# Side-chain swaps in a nanobody against a PqqD family protein

The surface covered by this nanobody lay where a strand edge meets the helices of its target, a PqqD family protein from Alphaproteobacteria. It offered exposed backbone, a hydrophobic patch, and both acidic and basic side chains.

Target sequence: MERGTVVITADTVLRRKPDLVASDMGGETVMLDIDSGRYFGLSGVGPHLWDALARDTRVDALVASVREQFDAAPDEDVEHDVMEFLNRLVDKGLVRVVG

Starting nanobody: EVQLVESGGGLVQAGGSLRLFCAASGFTLSNGFVAWLRQAPGKRREWVADIAGNDDTDYADSVKDRFTISRDNAKNTVSLQMNSLKPEDTAIYFCARPGNDDYEQIFLFPSEYDYWGQGTQVTVSS

Folding the sequences together gives this model.
């Protein structure tokens, strides 16, 4: 079982975990895991992706939305960065693979 | 002004080890979020590892079980112990932190860190 190192692809469908306590705090998204008492933060591109993940959303659509809404530097690989970011959220249990 | 300075890079044979250090001036690293990123020749900067204010750590899959990030509050440094080095670990290594570190874990894109060091070169020969 590869649950601890889930590999997502462009075709993977993701959805944010529905029962986290989350708040928008001036351009940051703050999430509280009540069970652990830990706070998690997203800033920059992260809150945009979090909002999109309120619905079942494909990884390639998330990548496309970042390209559309944010200017990438010439040396940035938007697809890789989005996928790594999403993998980290899945690993932390904040985002789930759907279907 | 906040400054980060990396050190400890060098040339090492495959299978060898290096320890990198990130030192801060103008602020204290205790309770602060610090990340290591690296940039290989011809490639983009990629995330390697981070340590949160509560000392929770996280690692990229490519370095997991080989690299260990740790904090030394007495020296106001964060270090990256790199074991079992491979030629593909060759890169300039940077330490970085966000401007806001009130979270126990923050998720950022590589371009979103506010403070960066100048980098230290690691070269792994086969």
């Amino acid at each position: 079982m590869e649950r601890g190192t889930v590999v997502i692809t462009a075709d993977t469908v993701l959805r944010r975990k529905p029962d986290l306590v989350a708040s928008d705090m001036g351009g940051e998204t703050v999430m509280l895991d009540i069970d652990s008492g830990r706070y998690f933060g997203l800033s920059g591109v992260g809150p945009h992706l979090w909002d999109a993940l309120a619905r079942d959303t494909r990884v390639d659509a998330l990548v496309a939305s970042v390209r559309e809404q944010f200017d990438a530097a010439p040396d940035e690989d938007v697809e890789h960065d989005v996928m790594e970011f999403l993998n980290r959220l899945v690993d932390k249990g904040l985002v789930r693979v759907v279907g | 002004e906040v400054q980060l300075v990396e050190s400890g890079g060098g040339l090492v044979q495959a299978g060898g080890s290096l320890r990198l250090f990130c030192a801060a001036s103008g602020f204290t690293l205790s309770n602060g979020f610090v990340a290591w990123l690296r940039q290989a020749p011809g490639k983009r900067r990629e995330w390697v590892a981070d340590i949160a204010g509560n000392d929770d750590t996280d690692y990229a899959d490519s370095v997991k079980d080989r690299f260990t990030i740790s904090r030394d509050n007495a020296k106001n440094t964060v270090s990256l112990q790199m074991n079992s080095l491979k030629p593909e670990d060759t890169a300039i290594y940077f330490c970085a932190r966000p401007g806001n570190d009130d979270y126990e874990q923050i998720f950022l894109f590589p371009s979103e860190y506010d403070y960066w060091g100048q980098g230290t070169q690691v070269t792994v020969s086969s």

All structures and outcomes here were computed, so experiments might show something different. Residues are numbered sequentially along each chain, without an antibody numbering scheme. Each mutant was built on the running best, initially the starting nanobody, and every swap names a binder position.

1. Here is what E104N/F109M did to the binder: it left predicted affinity about the same. In CDR3, asparagine kept glutamate's contacts with target R38 and the Y39 backbone. Methionine covered target V45, D81, V82 and F85 as phenylalanine had, missing L49, so a flexible hydrophobic chain seemed an adequate substitute. Neither swap was kept.

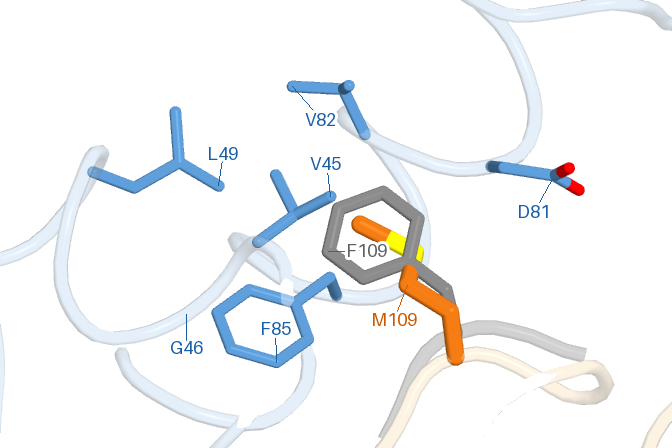
F109M near target V45, L49 and F85, with the old side chain gray, the new one orange and target residues blue. The close-ups each come from a single predicted structure, whose polar contacts are dashed; only those that persist from model to model count as bonds in the text.

2. In the model, F109I/E112L made the binder less sticky toward the target. Binder F109 had lain against the target's helices, while E112 hydrogen-bonded to the backbone of target V45. The mutant could not be placed reliably, but leucine's side chain cannot make that bond, which may have contributed.

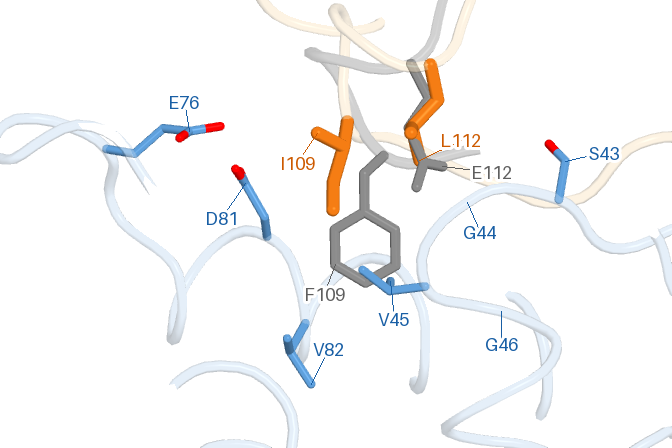
F109I/E112L near target G44, V45 and D81.

3. The D58S/F107L/S111R mutant was predicted to engage the target more strongly than the running best, and replaced it. In CDR2, position 58 traded a salt bridge with target R88 for a hydrogen bond to K92. Arginine at 111 turned a hydrogen bond with target E76 into a salt bridge. Leucine at 107 only grazed the patch phenylalanine had filled, and the binder shifted, its I106 taking over target F85, R88, L89 and the G41 backbone. No single swap could be credited.

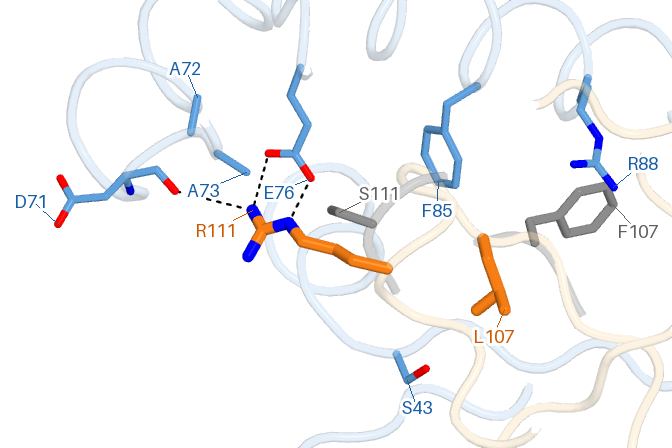
F107L/S111R near target D71, E76, F85 and R88.

4. With I106A/L108T, modelled binding dropped sharply. Binder I106 had covered target F85, R88 and L89, and L108 had met target V45, D81, V82 and F85. No dependable complex emerged. Trimming both CDR3 side chains probably removed too much hydrophobic surface from the center of the interface.

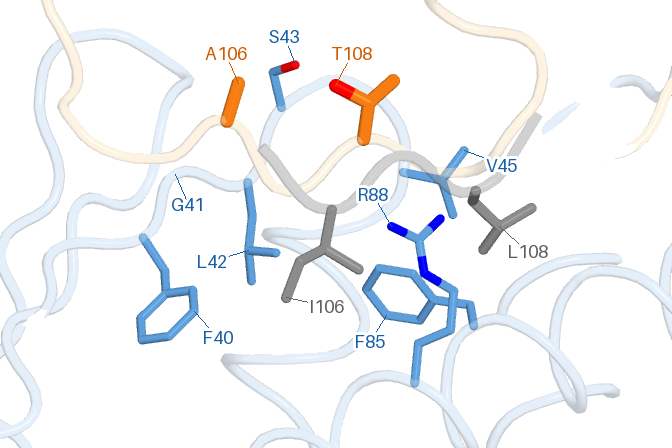
I106A/L108T overlaid on the earlier pose, near target V45, F85 and R88.

5. The effect of D50Y/E112R was to lower predicted affinity greatly. The swaps removed the CDR2 acid paired with target R88 and the glutamate bonded to target V45's backbone. The new arrangement was uncertain, but neither tyrosine nor arginine would be expected to do a carboxylate's job.

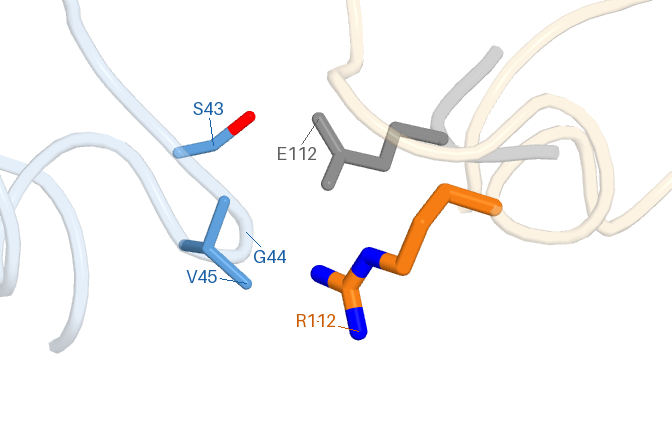
E112R near target S43, G44 and V45.

6. L108W/F109R rendered the binder less sticky in the prediction. Tryptophan reached the same target residues as leucine, despite its bulk. Arginine formed a salt bridge with target E76 but gave up V45, and binder E112 lost its bond to that valine's backbone. The new charge pair apparently did not offset the disturbance.

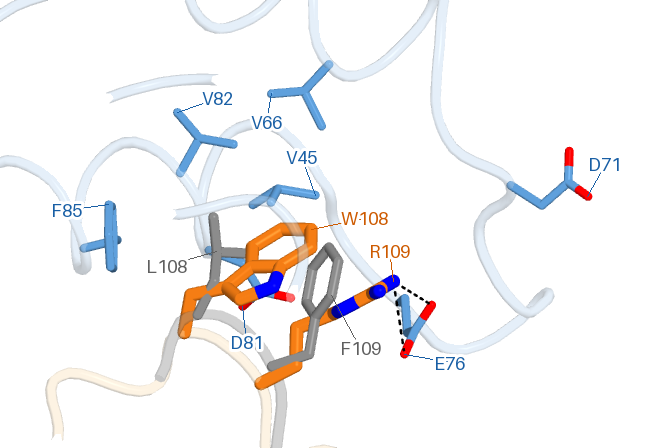
L108W/F109R near target V45, E76, D81 and F85.

7. The E104R/E112V mutant was computed to engage the target far more weakly than the running best. Since the shift, binder E104 had bridged target R38 and K92, where arginine would face like charges. Valine could not supply the side-chain hydrogen bond of binder E112. Both explanations were inferences, as the mutant found no clear placement.

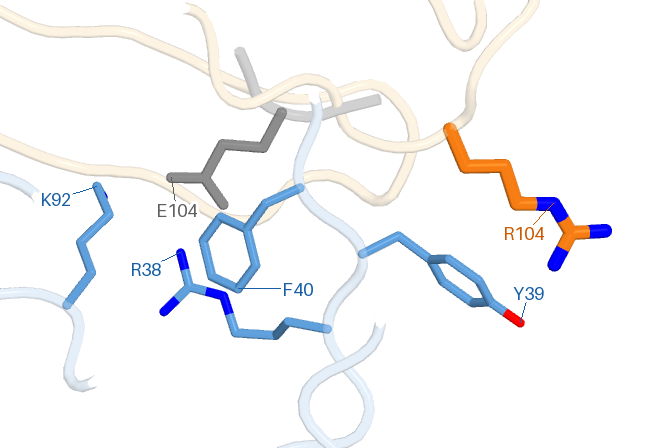
E104R overlaid on the earlier pose, near target R38 and K92.

8. S58R/Y103R was tried, and binding fell steeply, per the model. Binder S58 had hydrogen-bonded to target K92, and Y103 in CDR3 had rested against target V30, Y39 and F40. The geometry was unresolved, though positive charge beside a lysine and a largely nonpolar strand surface seemed a poor match.

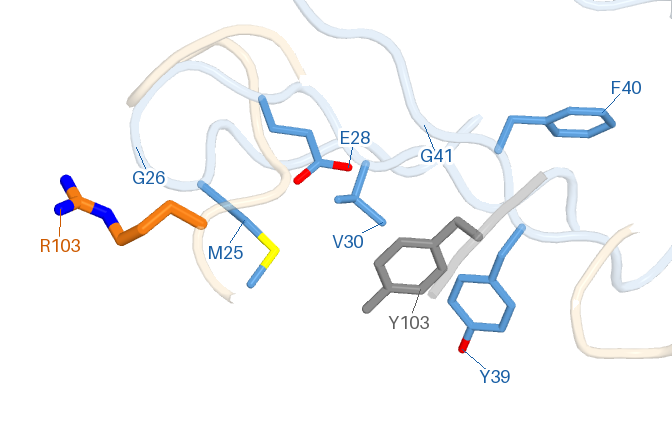
Y103R overlaid on the earlier pose, near target V30, Y39 and F40.

9. Here is what Y103M/F109V did: it cut predicted affinity severely. Both swaps removed CDR3 rings, one from target V30, Y39 and F40, the other from target V45, E76 and D81. Lost surface coverage was a plausible cause, but there was no trustworthy structure to confirm it.

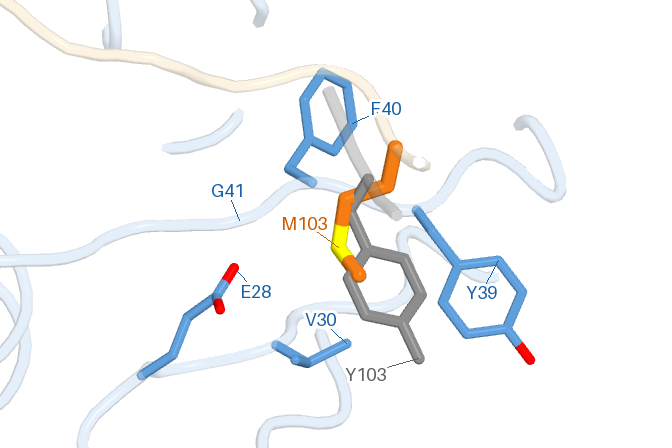
Y103M near target V30, Y39 and F40.

10. As modelled, S58F/Y103V left the binder much less sticky, with no settled position on the target. Phenylalanine could not reproduce serine's hydrogen bond to target K92, and valine offered the strands less surface than tyrosine. The pairing left open which mattered.

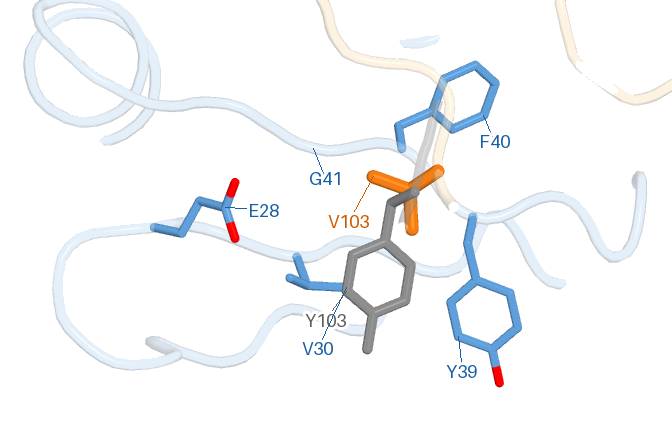
Y103V near target V30, Y39 and F40.

11. The G32S/L107F/D114P mutant was predicted to hold the target less tightly than the running best. Binder positions 32 in CDR1 and 114 in CDR3 made no lasting target contact before or after. The restored phenylalanine merely brushed target S43, F85 and R88, as leucine had. A hydrogen bond to target E28 passed from binder N100 to Y103, but the contacts did not explain the decline.

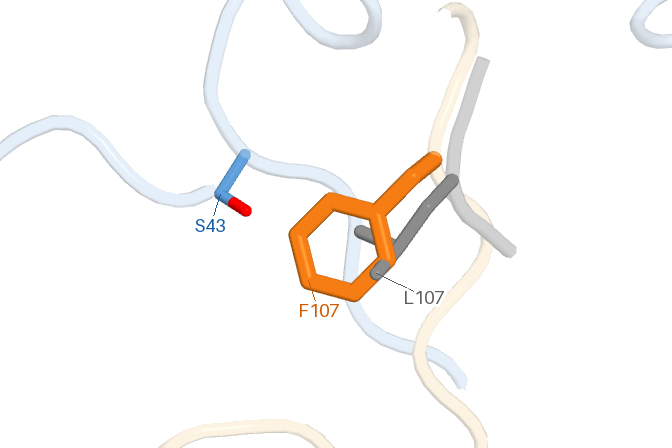
L107F near target S43.

12. With D102T/L108A, modelled binding rose sharply, and both swaps were carried forward. Position 102 had no steady contact in either form. Alanine kept only target F85 among leucine's partners, while binder F109 gained target V78 and binder E112 gained target G44. A smaller residue may have let CDR3 settle closer, although removing the charge at 102 could also have helped.

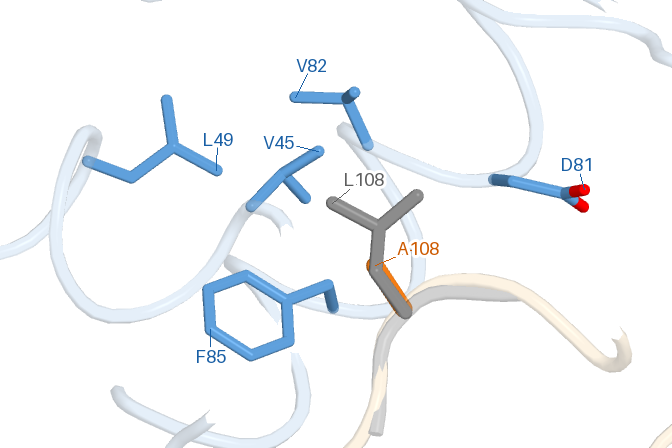
L108A near target V45, D81, V82 and F85.

13. The effect of Y103V/Q105N was a large loss of predicted affinity. Valine retained tyrosine's partners, and residue 105 went from touching target G41 to pairing with its backbone and contacting F40. However, the binder shifted, breaking salt bridges from its framework R44 to target D81 and from its E104 to target R38. Those losses may have outweighed the local gains.

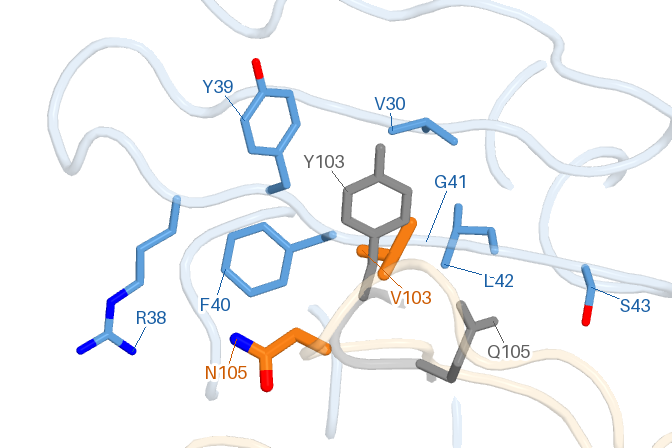
Y103V/Q105N near target V30, Y39, F40 and G41.

14. D50N/E104Y made the binder less sticky, according to the model. Asparagine kept only a faint contact with target R88 in place of a salt bridge. Tyrosine preserved the backbone bond to target G41 and lay against V30, Y39 and F40, but forfeited the bridges to R38 and K92. Aromatic contact seemed a poor exchange for charge pairing.

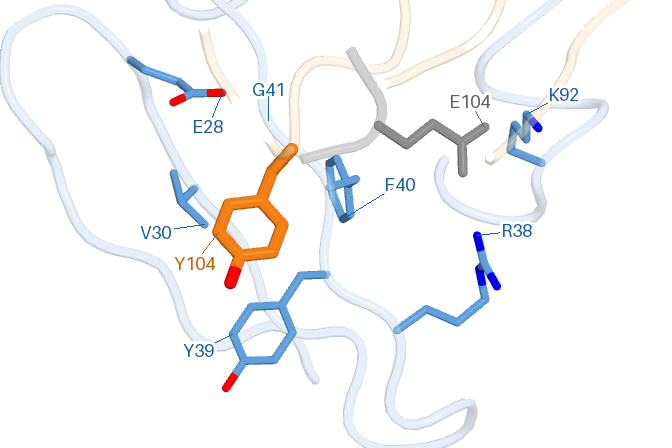
E104Y near target R38, Y39, F40 and K92.

15. The G99R/Q105N mutant was computed to engage the target more strongly, and became the running best. In CDR3, arginine made no steady target contact, nor had glycine. Asparagine only skimmed target G41 and R88, where glutamine had rested on G41. Binder E104 added a backbone bond to target Y39, and binder R44 reached target D77, suggesting an indirect benefit.

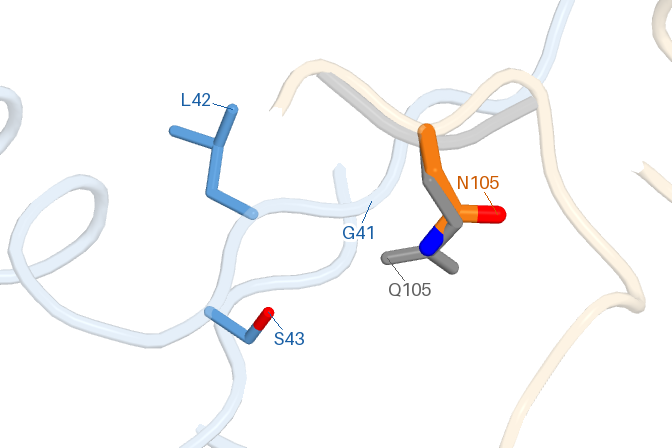
Q105N near target G41, L42 and S43.

16. D56Y/Y103Q/F109R was tried, and binding held roughly steady, per the model. Tyrosine at 56 in CDR2 touched target R38 but lost the salt bridges to R38 and K92. Glutamine largely withdrew from the strands, and arginine kept only target V45 and D81. Binder T102 moved onto target Y39, F40 and G41, perhaps compensating. The running best stayed unchanged.

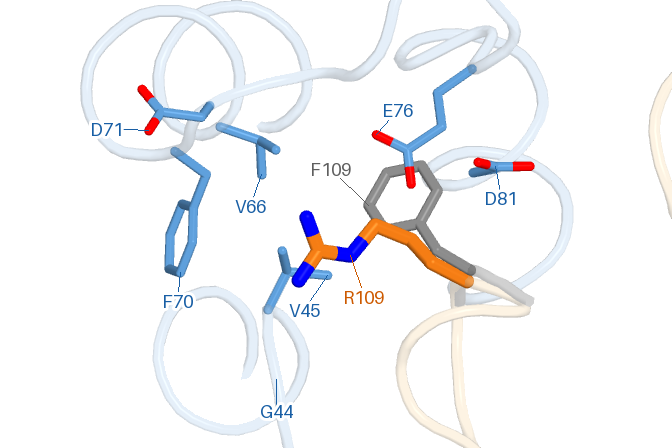
F109R near target V45, V66, E76 and D81.

17. Here is what R111N/E112Y did: it lowered predicted affinity greatly. The swaps took away the charge paired with target E76 and the carboxylate beside target G44 and V45. No reliable complex was obtained, consistent with this end of CDR3 acting as a polar anchor.

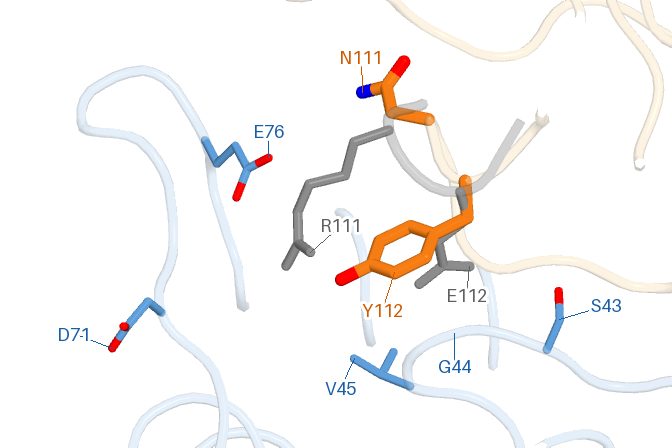
R111N/E112Y near target G44, V45 and E76.

18. S58R/Y103R, repeated on the newer running best, rendered the binder far less sticky in the model. Binder S58 had still bonded to target K92, and Y103 had covered target V30 and Y39 through G41. Placement was again uncertain, so the intervening swaps had apparently not made these arginines any easier to accommodate.

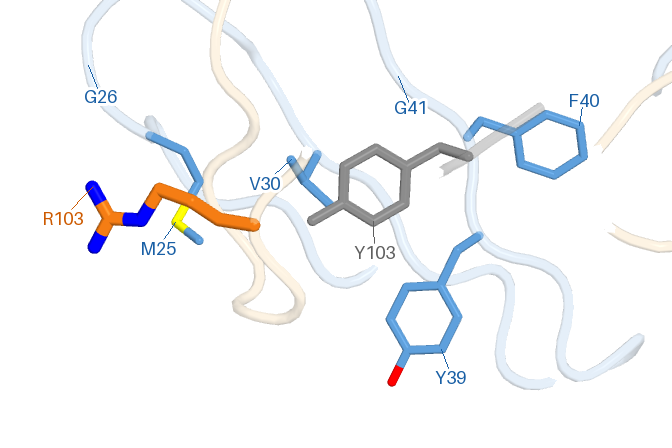
Y103R overlaid on the earlier pose, near target V30, Y39, F40 and G41.

19. The N54D/Y103V mutant was predicted to engage the target more strongly than the running best, and was kept. In CDR2, aspartate turned a glancing contact with target R38 into a salt bridge, and the backbone of binder T57 gained a hydrogen bond to target K92. Valine held target Y39 and F40 while releasing V30 and G41. The added charge pair plausibly helped, though it was not tested alone.

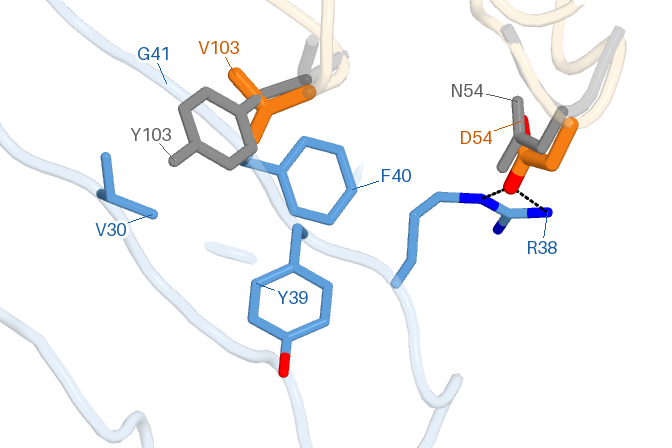
N54D/Y103V near target R38, Y39 and F40.

The best design overall was mutant 19, carrying N54D/D58S/G99R/D102T/Y103V/Q105N/F107L/L108A/S111R. It was predicted to bind far better than the start, with a confidently modelled interface.

Final sequence: EVQLVESGGGLVQAGGSLRLFCAASGFTLSNGFVAWLRQAPGKRREWVADIAGDDDTSYADSVKDRFTISRDNAKNTVSLQMNSLKPEDTAIYFCARPRNDTVENILAFPREYDYWGQGTQVTVSS

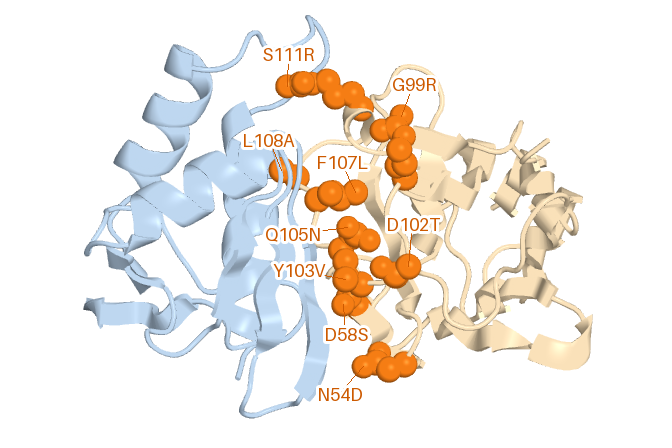
The whole final complex, with the target pale blue, the binder pale orange and side chains differing from the start as orange spheres.

The predictions favored a hydrophobic CDR3 center: binder I106 against target F40, F85 and L89, a small alanine at 108, and binder F109 against target V45, V66 and V78. Position 109 also accepted methionine or arginine in some combinations. The backbones of binder residues 104 and 106 paired with the target's strand edge.

Around that center, they favored acids at binder 50, 54, 56 and 104 facing target R38, R88 and K92, though 56 appeared replaceable, and a small polar serine at 58. Arginines at binder 44 and 111 suited target D81 and E76, and glutamate at 112 suited the backbone of target V45.

The predictions argued against replacing binder E112 or D50, placing bulky residues at 58 or 108, or shortening I106, although each was tested only alongside other swaps. Context mattered too: Y103V and Q105N fared very poorly when introduced together, yet both belonged to the design the predictions favored most.